A phenylalanine, the only aromatic residue at the site, sat in a loop of the target, a DUF6894 domain-containing protein from Hyphomicrobiales. The binder was a nanobody, numbered here sequentially along its chain. All structures and binding effects below were computed, and none was measured.

Target: MPRYFFNLNLEGEVVPDLEGQDFRDADEAWEATLAMARNLMQTEFSRPVNWTACYFQVTDEAGDIVHEFPFVEAINLSHPMH

Starting nanobody: QVQLVESGGGLVQAGDSLRLSCAASGRYFSLFAMGWFRQALGKEREFVAVISSSGGSTYYTDSVKGRFTISRDNAKNTVYLQMNSLKPEDTAVYYCARYKSLNMGDYTRPENYNYWGQGTQVTVSS

Co-folded model of the target and the binder:
């Protein structure tokens, strides 16, 4: 299975994923990105983090960018009015 | 940009205690694990202790287990190392470091930390 690295950008500071995770394909990795963003925002709710300036940059083993995922997209996709 | 500043080092006798502090700048302190490393003269920098971002998990090198306690106060952006029952072998420069990823992998490797303090000297005489 391909391995993907979920690198975090915090207002320009890159926080690399040192371990990575294996997924079937890039679509599954994208779903995992959404879940990670939601979980991180929920876990850190009481902390002074500016999530509007944060995003994931997901890469493969070659270091190529597979997708970028702004944290605000996790809010939009999970809007509770559905 | 993150700055780390250690304090609390000094010259003590074997059996004494010291408490080291590390003050961190920046608004993302609470997201990262923090570690203490030490370097004795003529030796490589070695892992001492690490604490998870929440403070819920702590890990120590074997030679300090039961004597050293790592803790953190996220409201003050500070990590501590309480060092009890000090031995001459604990003599070193102690460095505070921030883990470079949110997921702790091999936390004993200095290469996995991307911000370092200038260090504080601890000297334990017999």
């Amino acid at each position: 299975m391909p391995r993907y690295f979920f690198n975090l950008n915090l207002e320009g500071e890159v926080v690399p994923d040192l371990e990575g995770q294996d997924f079937r394909d890039a679509d599954e990795a994208w779903e995992a990105t959404l879940a990670m963003a939601r979980n991180l925002m929920q876990t850190e709710f009481s902390r002074p983090v500016n999530w509007t300036a944060c995003y994931f940059q997901v890469t493969d083993e070659a270091g190529d960018i597979v997708h970028e995922f702004p944290f605000v997209e996790a809010i939009n996709l999970s809007h509770p009015m559905h | 940009q993150v700055q780390l500043v250690e304090s609390g080092g000094g010259l003590v006798q074997a059996g004494d205690s010291l408490r080291l502090s590390c003050a961190a700048s920046g608004r993302y302190f609470s997201l990262f694990a923090m570690g203490w490393f030490r370097q004795a003269l003529g030796k490589e920098r070695e892992f001492v202790a690490v604490i998870s971002s929440s403070g819920g998990s702590t890990y120590y090198t074997d030679s300090v287990k039961g004597r050293f306690t790592i803790s953190r106060d996220n409201a003050k952006n500070t990590v501590y190392l309480q060092m009890n029952s000090l031995k001459p072998e604990d003599t070193a420069v102690y460095y505070c470091a921030r883990y470079k990823s949110l997921n702790m992998g091999d936390y004993t490797r200095p290469e996995n930390y991307n911000y370092w303090g200038q260090g504080t000297q601890v000297t334990v005489s017999s």

Each round was compared with the parent, the best design up to that point. Mutations were always in the binder.

## Round 1

The mutation was S to Q at position 101, in CDR3. The starting design had no reliable pose, so S101 had no assignable partners. The predicted outcome was a loss of binding. The variant could not be placed either, leaving the cause unknown.

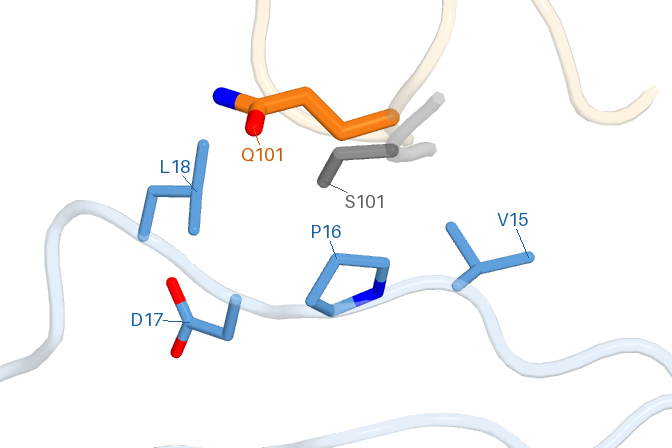
S to Q at position 101 near target V15, P16, D17 and L18, with the old side chain gray, the new one orange and target residues blue. In every panel, a dashed line is a polar contact in that particular model; some don't hold up in repeat predictions, and the text doesn't count them.

## Round 2

The same serine was changed again, S to F at position 101. This variant was predicted to bind about as well as the parent. The pose remained uncertain, and the serine stayed.

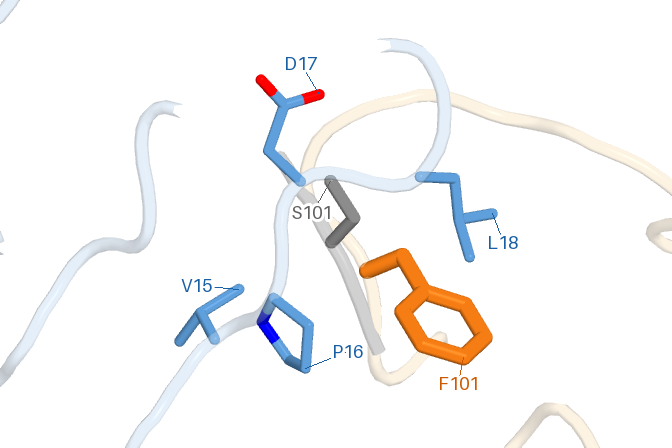
S to F at position 101, near target V15, P16, D17 and L18.

## Round 3

Next came L to K at position 31, a CDR1 residue with no known partners yet. In the model, it appeared to impair binding. No dependable pose emerged to show why.

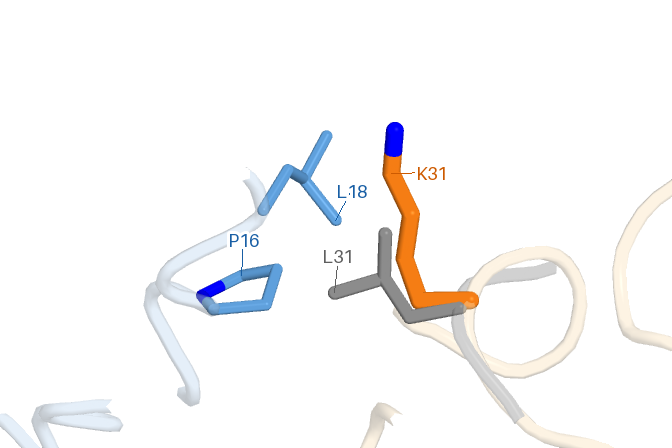
L to K at position 31 near target P16 and L18, with the old binder laid onto the new pose.

## Round 4

The mutation was S to I at position 30, also in CDR1 and also without assigned contacts. Predicted recognition of the target was far better, and this variant became the parent. A credible pose appeared, with I30 against target T43 and F45. Replacing a small polar side chain with a branched hydrocarbon probably gave CDR1 a hydrophobic anchor on that loop.

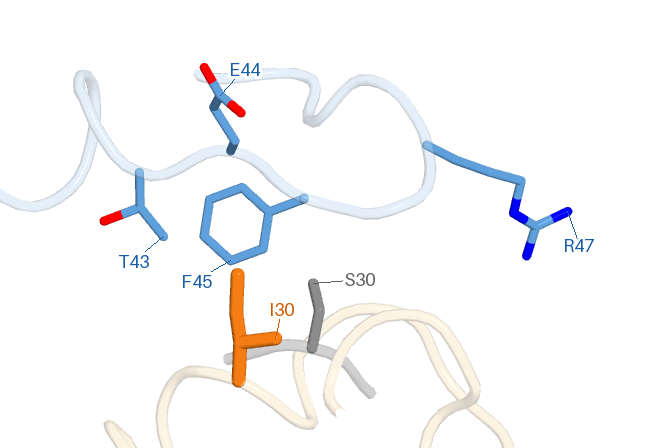
S to I at position 30, with target T43, E44, F45 and R47.

## Round 5

F to Y at position 32 altered a CDR1 ring that rested on target V15. The computed consequence for complex formation was a large loss. The pose became unreliable, perhaps because the added hydroxyl lacked room or a polar partner there.

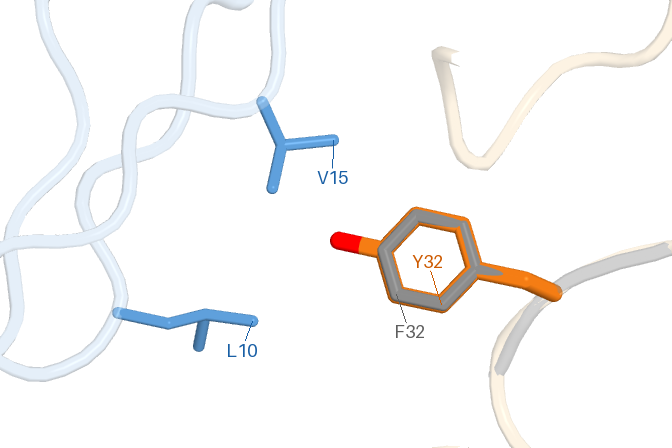
F to Y at position 32 near target L10 and V15, with the variant laid onto the earlier design's pose.

## Round 6

M to Y at position 104 replaced a CDR3 residue that only grazed target E19. The predicted outcome was a large loss of binding. Y104 also grazed E19, while binder K100 gained packing on target P16 and binder N103 a hydrogen bond to target D17. These contacts did not explain the drop.

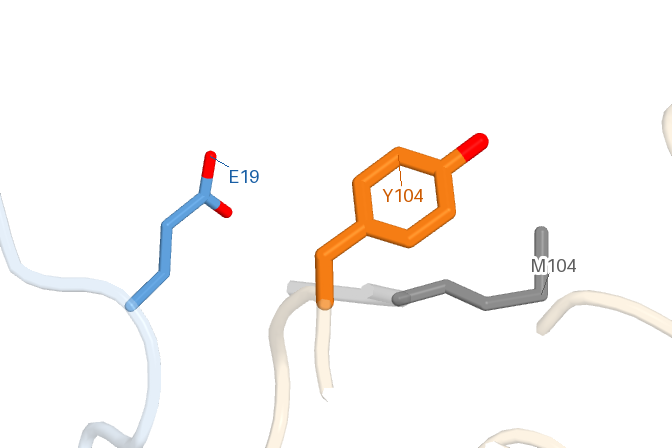
M to Y at position 104, with target E19.

## Round 7

Two mutations came together: Y to F at position 28 and K to I at position 100. Y28, in CDR1, lay against target L10, F45 and V49 and hydrogen-bonded to E11. K100, in CDR3, leaned on target L18.

The variant was predicted to bind better and became the parent. F28 kept the nonpolar contacts without the hydrogen bond, and I100 covered both P16 and L18. Binder L102 reached target L8, while binder S101 lost its packing on L18. A more hydrophobic surface plausibly suited these partners, but neither mutation could be credited alone.

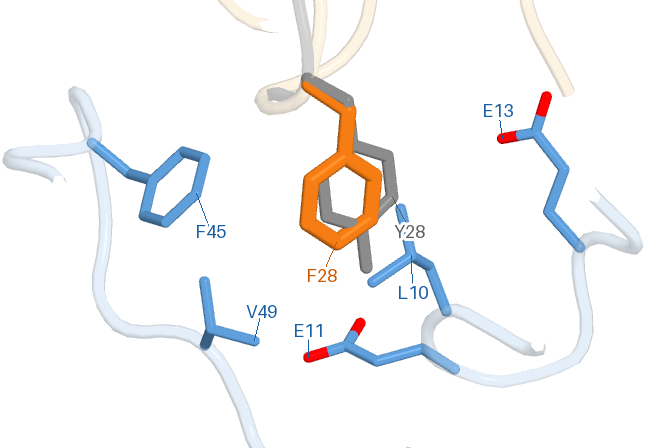
Y to F at position 28, with target L10, E11, E13, F45 and V49.

## Round 8

This round paired Y to R at position 99 with M to D at position 104, both in CDR3. Y99 brushed target L18, and M104 brushed E19. In the model, the pair appeared to impair binding severely.

R99 made no lasting contact, and D104 still brushed E19. Binder N103 gained contacts with target D17 and E19, but S101 lost its hydrogen bond to the target's P16 backbone and L102 left L8. The new charges may have rearranged CDR3, though their effects could not be separated.

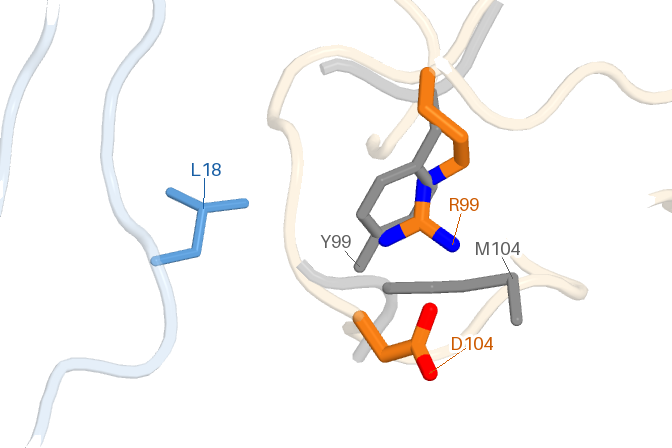
Y to R at position 99 and M to D at position 104, with target L18.

## Round 9

L to I at position 31 reshaped a side chain lying against F45 and the target's helical L40. Predicted recognition was intact, and the parent was kept. I31 touched the same partners, suggesting that either aliphatic shape fitted.

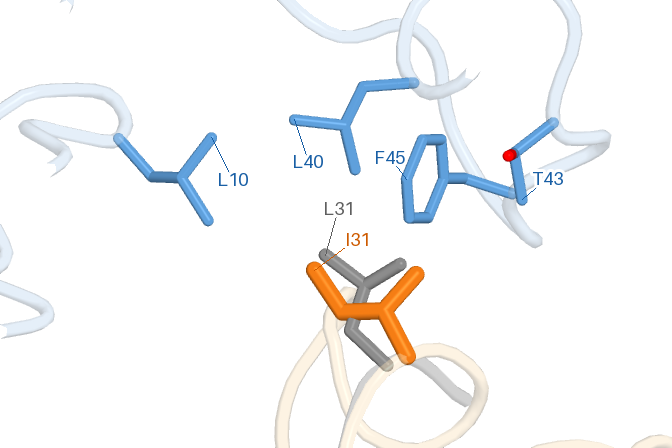
L to I at position 31, with target L10, L40, T43 and F45.

## Round 10

I to R at position 100 replaced the residue spanning target P16 and L18. The computed consequence was weaker binding. R100 kept L18 but lost P16, while binder S101 regained L18. A long, charged side chain was probably a poorer cover for this nonpolar patch.

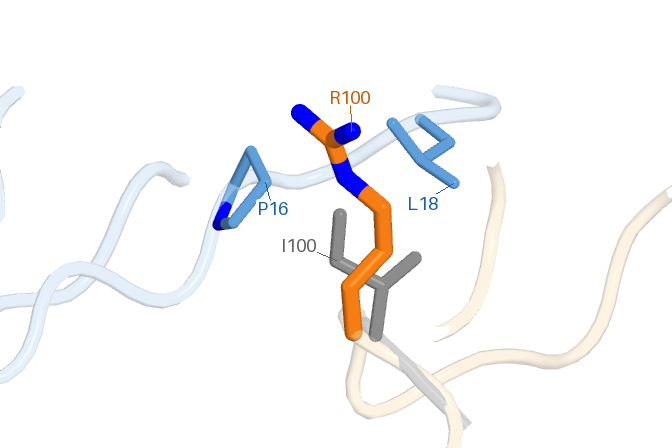
I to R at position 100, with target P16 and L18.

## Round 11

F to L at position 32 was combined with G to P at position 105, in CDR3. F32 rested on target V15, and G105 scarcely reached E19. The predicted outcome was a large loss of binding.

L32 only skimmed V15, while P105 packed against L18 and E19. Binder S101 gained L18 but lost its hydrogen bond to the P16 backbone, and binder Y115 lost its bond to target E13. The smaller side chain, the stiffer loop or both could have been responsible.

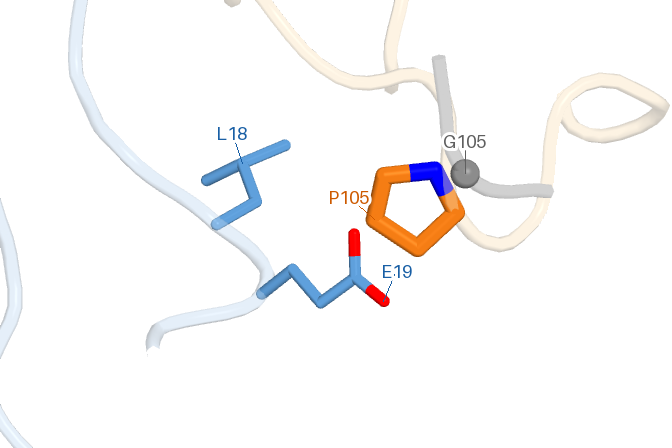
G to P at position 105, with target L18 and E19.

## Round 12

I to Y at position 100 put a ring where isoleucine met target P16 and L18. The variant was predicted to bind far worse. Y100 kept only L18, and binder L102 lost target L8, although binder R27, N103 and Y115 gained packing elsewhere. As with arginine, a larger side chain lost P16, suggesting that compact shape mattered here.

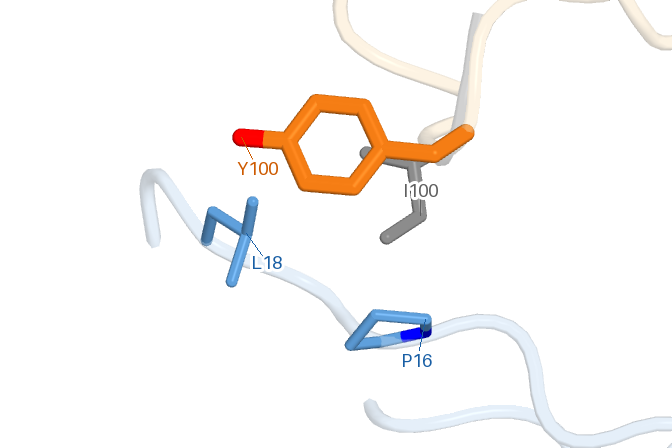
I to Y at position 100, with target P16 and L18.

## Round 13

F to L at position 32 was now made alone, removing the ring that lay on target V15. In the model, it appeared to impair binding greatly. No trustworthy pose remained, so this mutation could have accounted for the loss in round 11. With tyrosine also disfavored, the position seemed to need an unsubstituted ring.

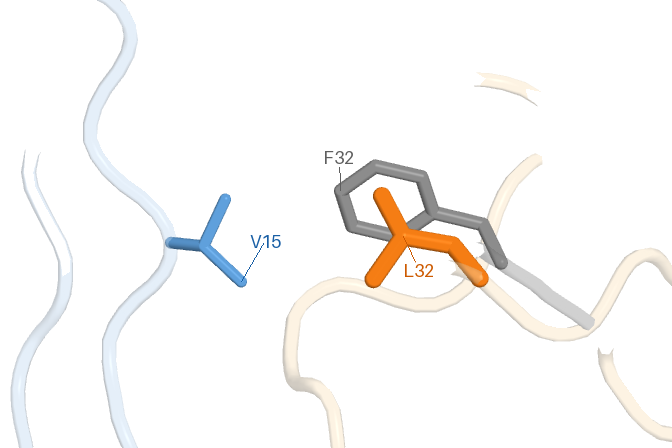
F to L at position 32, with target V15.

## Round 14

The mutation was R to K at position 27, in CDR1. R27 formed a salt bridge with target E11 and a hydrogen bond to the P48 backbone, but lay near the like charge of target R47. Predicted recognition was better, and the variant became the parent.

K27 kept both polar interactions and packed against R47 and V49, although binder S101 lost its hydrogen bond to P16. The slimmer lysine may have held its charge farther from that of R47 while laying its carbon chain along the loop.

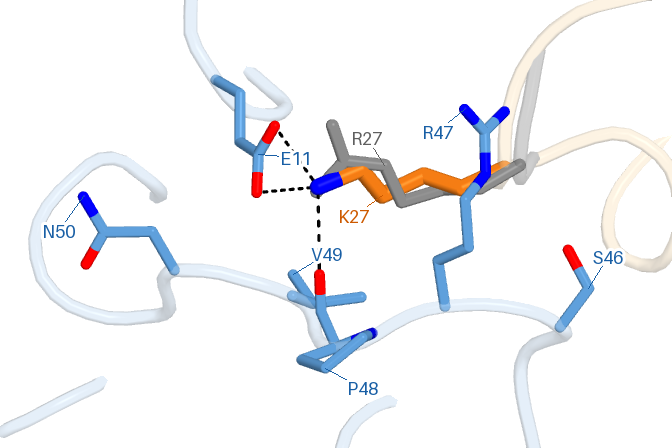
R to K at position 27, with target E11, S46, R47, P48, V49 and N50.

## Round 15

I to L at position 30 moved the branch point of the side chain touching target T43 and F45. The computed consequence was a loss of binding. L30 met E44 and R47 instead. Binder F28 and L31 also lost F45, and K27 lost its packing on R47. New contacts from binder L31, N74 and L102 apparently did not compensate. Isoleucine's shape probably helped seat CDR1 around F45.

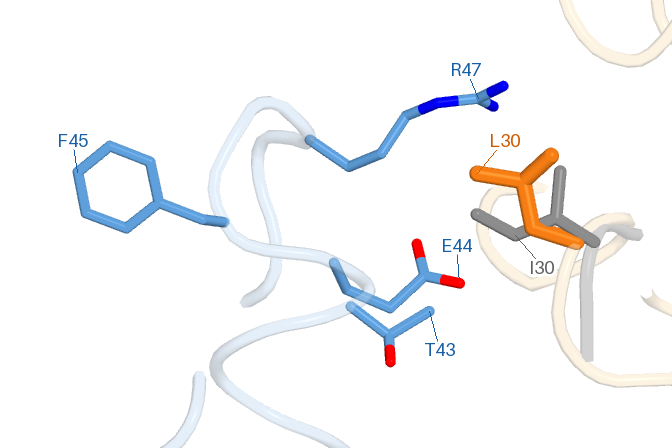
I to L at position 30, with target T43, E44, F45 and R47.

## Round 16

T to S at position 108 trimmed a CDR3 residue with no persistent target contact. The predicted outcome was no real change in binding, and the parent stayed. S108 likewise made no lasting contact, which probably explained the tolerance.

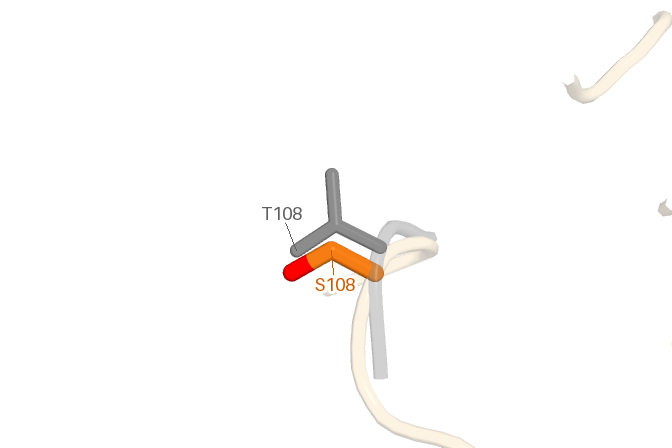
T to S at position 108, with no target residue close enough to be drawn.

## Round 17

F to K at position 28 replaced the ring nestled among target L10, E11, F45 and V49. The variant was predicted to bind far worse. It had no reliable pose. Even with E11 nearby, a flexible, charged side chain was probably no substitute for a ring in this mostly hydrophobic pocket.

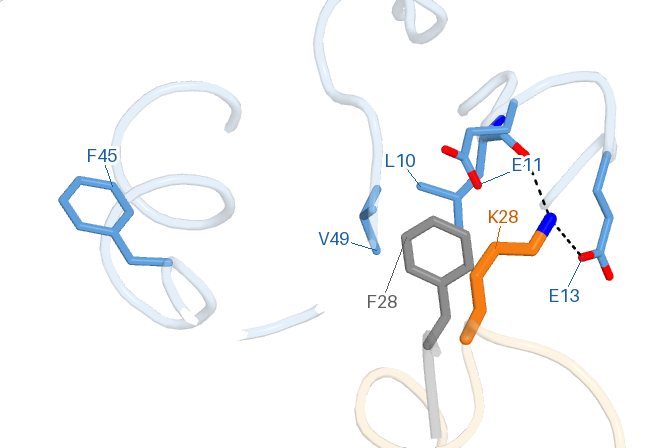
F to K at position 28, with target L10, E11, E13, F45 and V49.

## Round 18

S to T at position 101 added a methyl group to a residue lightly touching target V15, P16 and L18. In the model, it appeared to impair binding. T101 packed on P16 and L18, but binder I100 lost L18 and L102 lost L8. The branched side chain may have displaced its neighbors from more useful contacts.

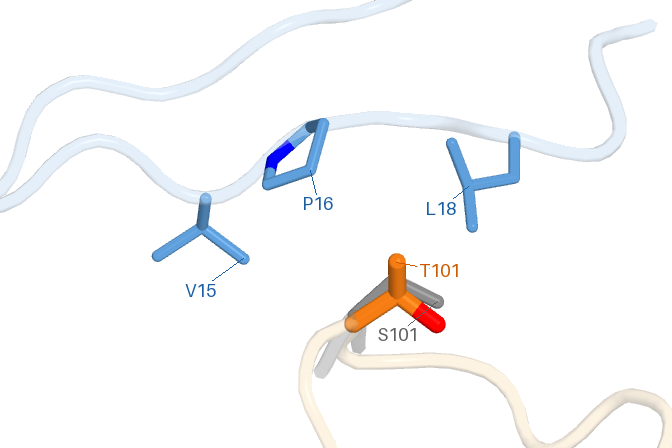
S to T at position 101, with target V15, P16 and L18.

## The final design

The best design was the round 14 variant, carrying K27, F28, I30 and I100. It had a confidently modeled interface and was predicted to bind far better than the start.

Final nanobody: QVQLVESGGGLVQAGDSLRLSCAASGKFFILFAMGWFRQALGKEREFVAVISSSGGSTYYTDSVKGRFTISRDNAKNTVYLQMNSLKPEDTAVYYCARYISLNMGDYTRPENYNYWGQGTQVTVSS

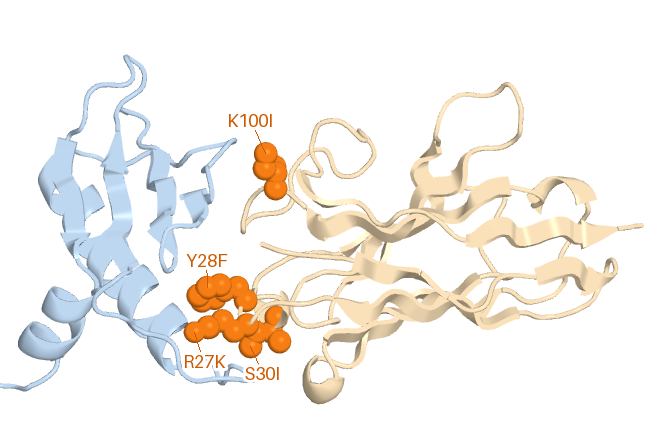
The whole final complex, with the target pale blue, the binder pale orange and side chains that differ from the start as orange spheres.

The predictions favored a closely fitted hydrophobic CDR1 around target F45: phenylalanine at 28, isoleucine at 30, and leucine or isoleucine at 31. They also favored phenylalanine at 32 against target V15, and lysine at 27 pairing with target E11. In CDR3, they favored compact I100 over target P16 and L18, with a small serine at 101. Binder L102 on target L8 and V15, and binder R98 and Y115 on target E13, completed the interface but were never varied.

The predictions argued against lysine at 28 or 31, leucine at 30, tyrosine or leucine at 32, arginine or tyrosine at 100, glutamine or threonine at 101, and tyrosine at 104. Overall, they favored exact nonpolar fit over added bulk, with charges placed where the target offered a partner.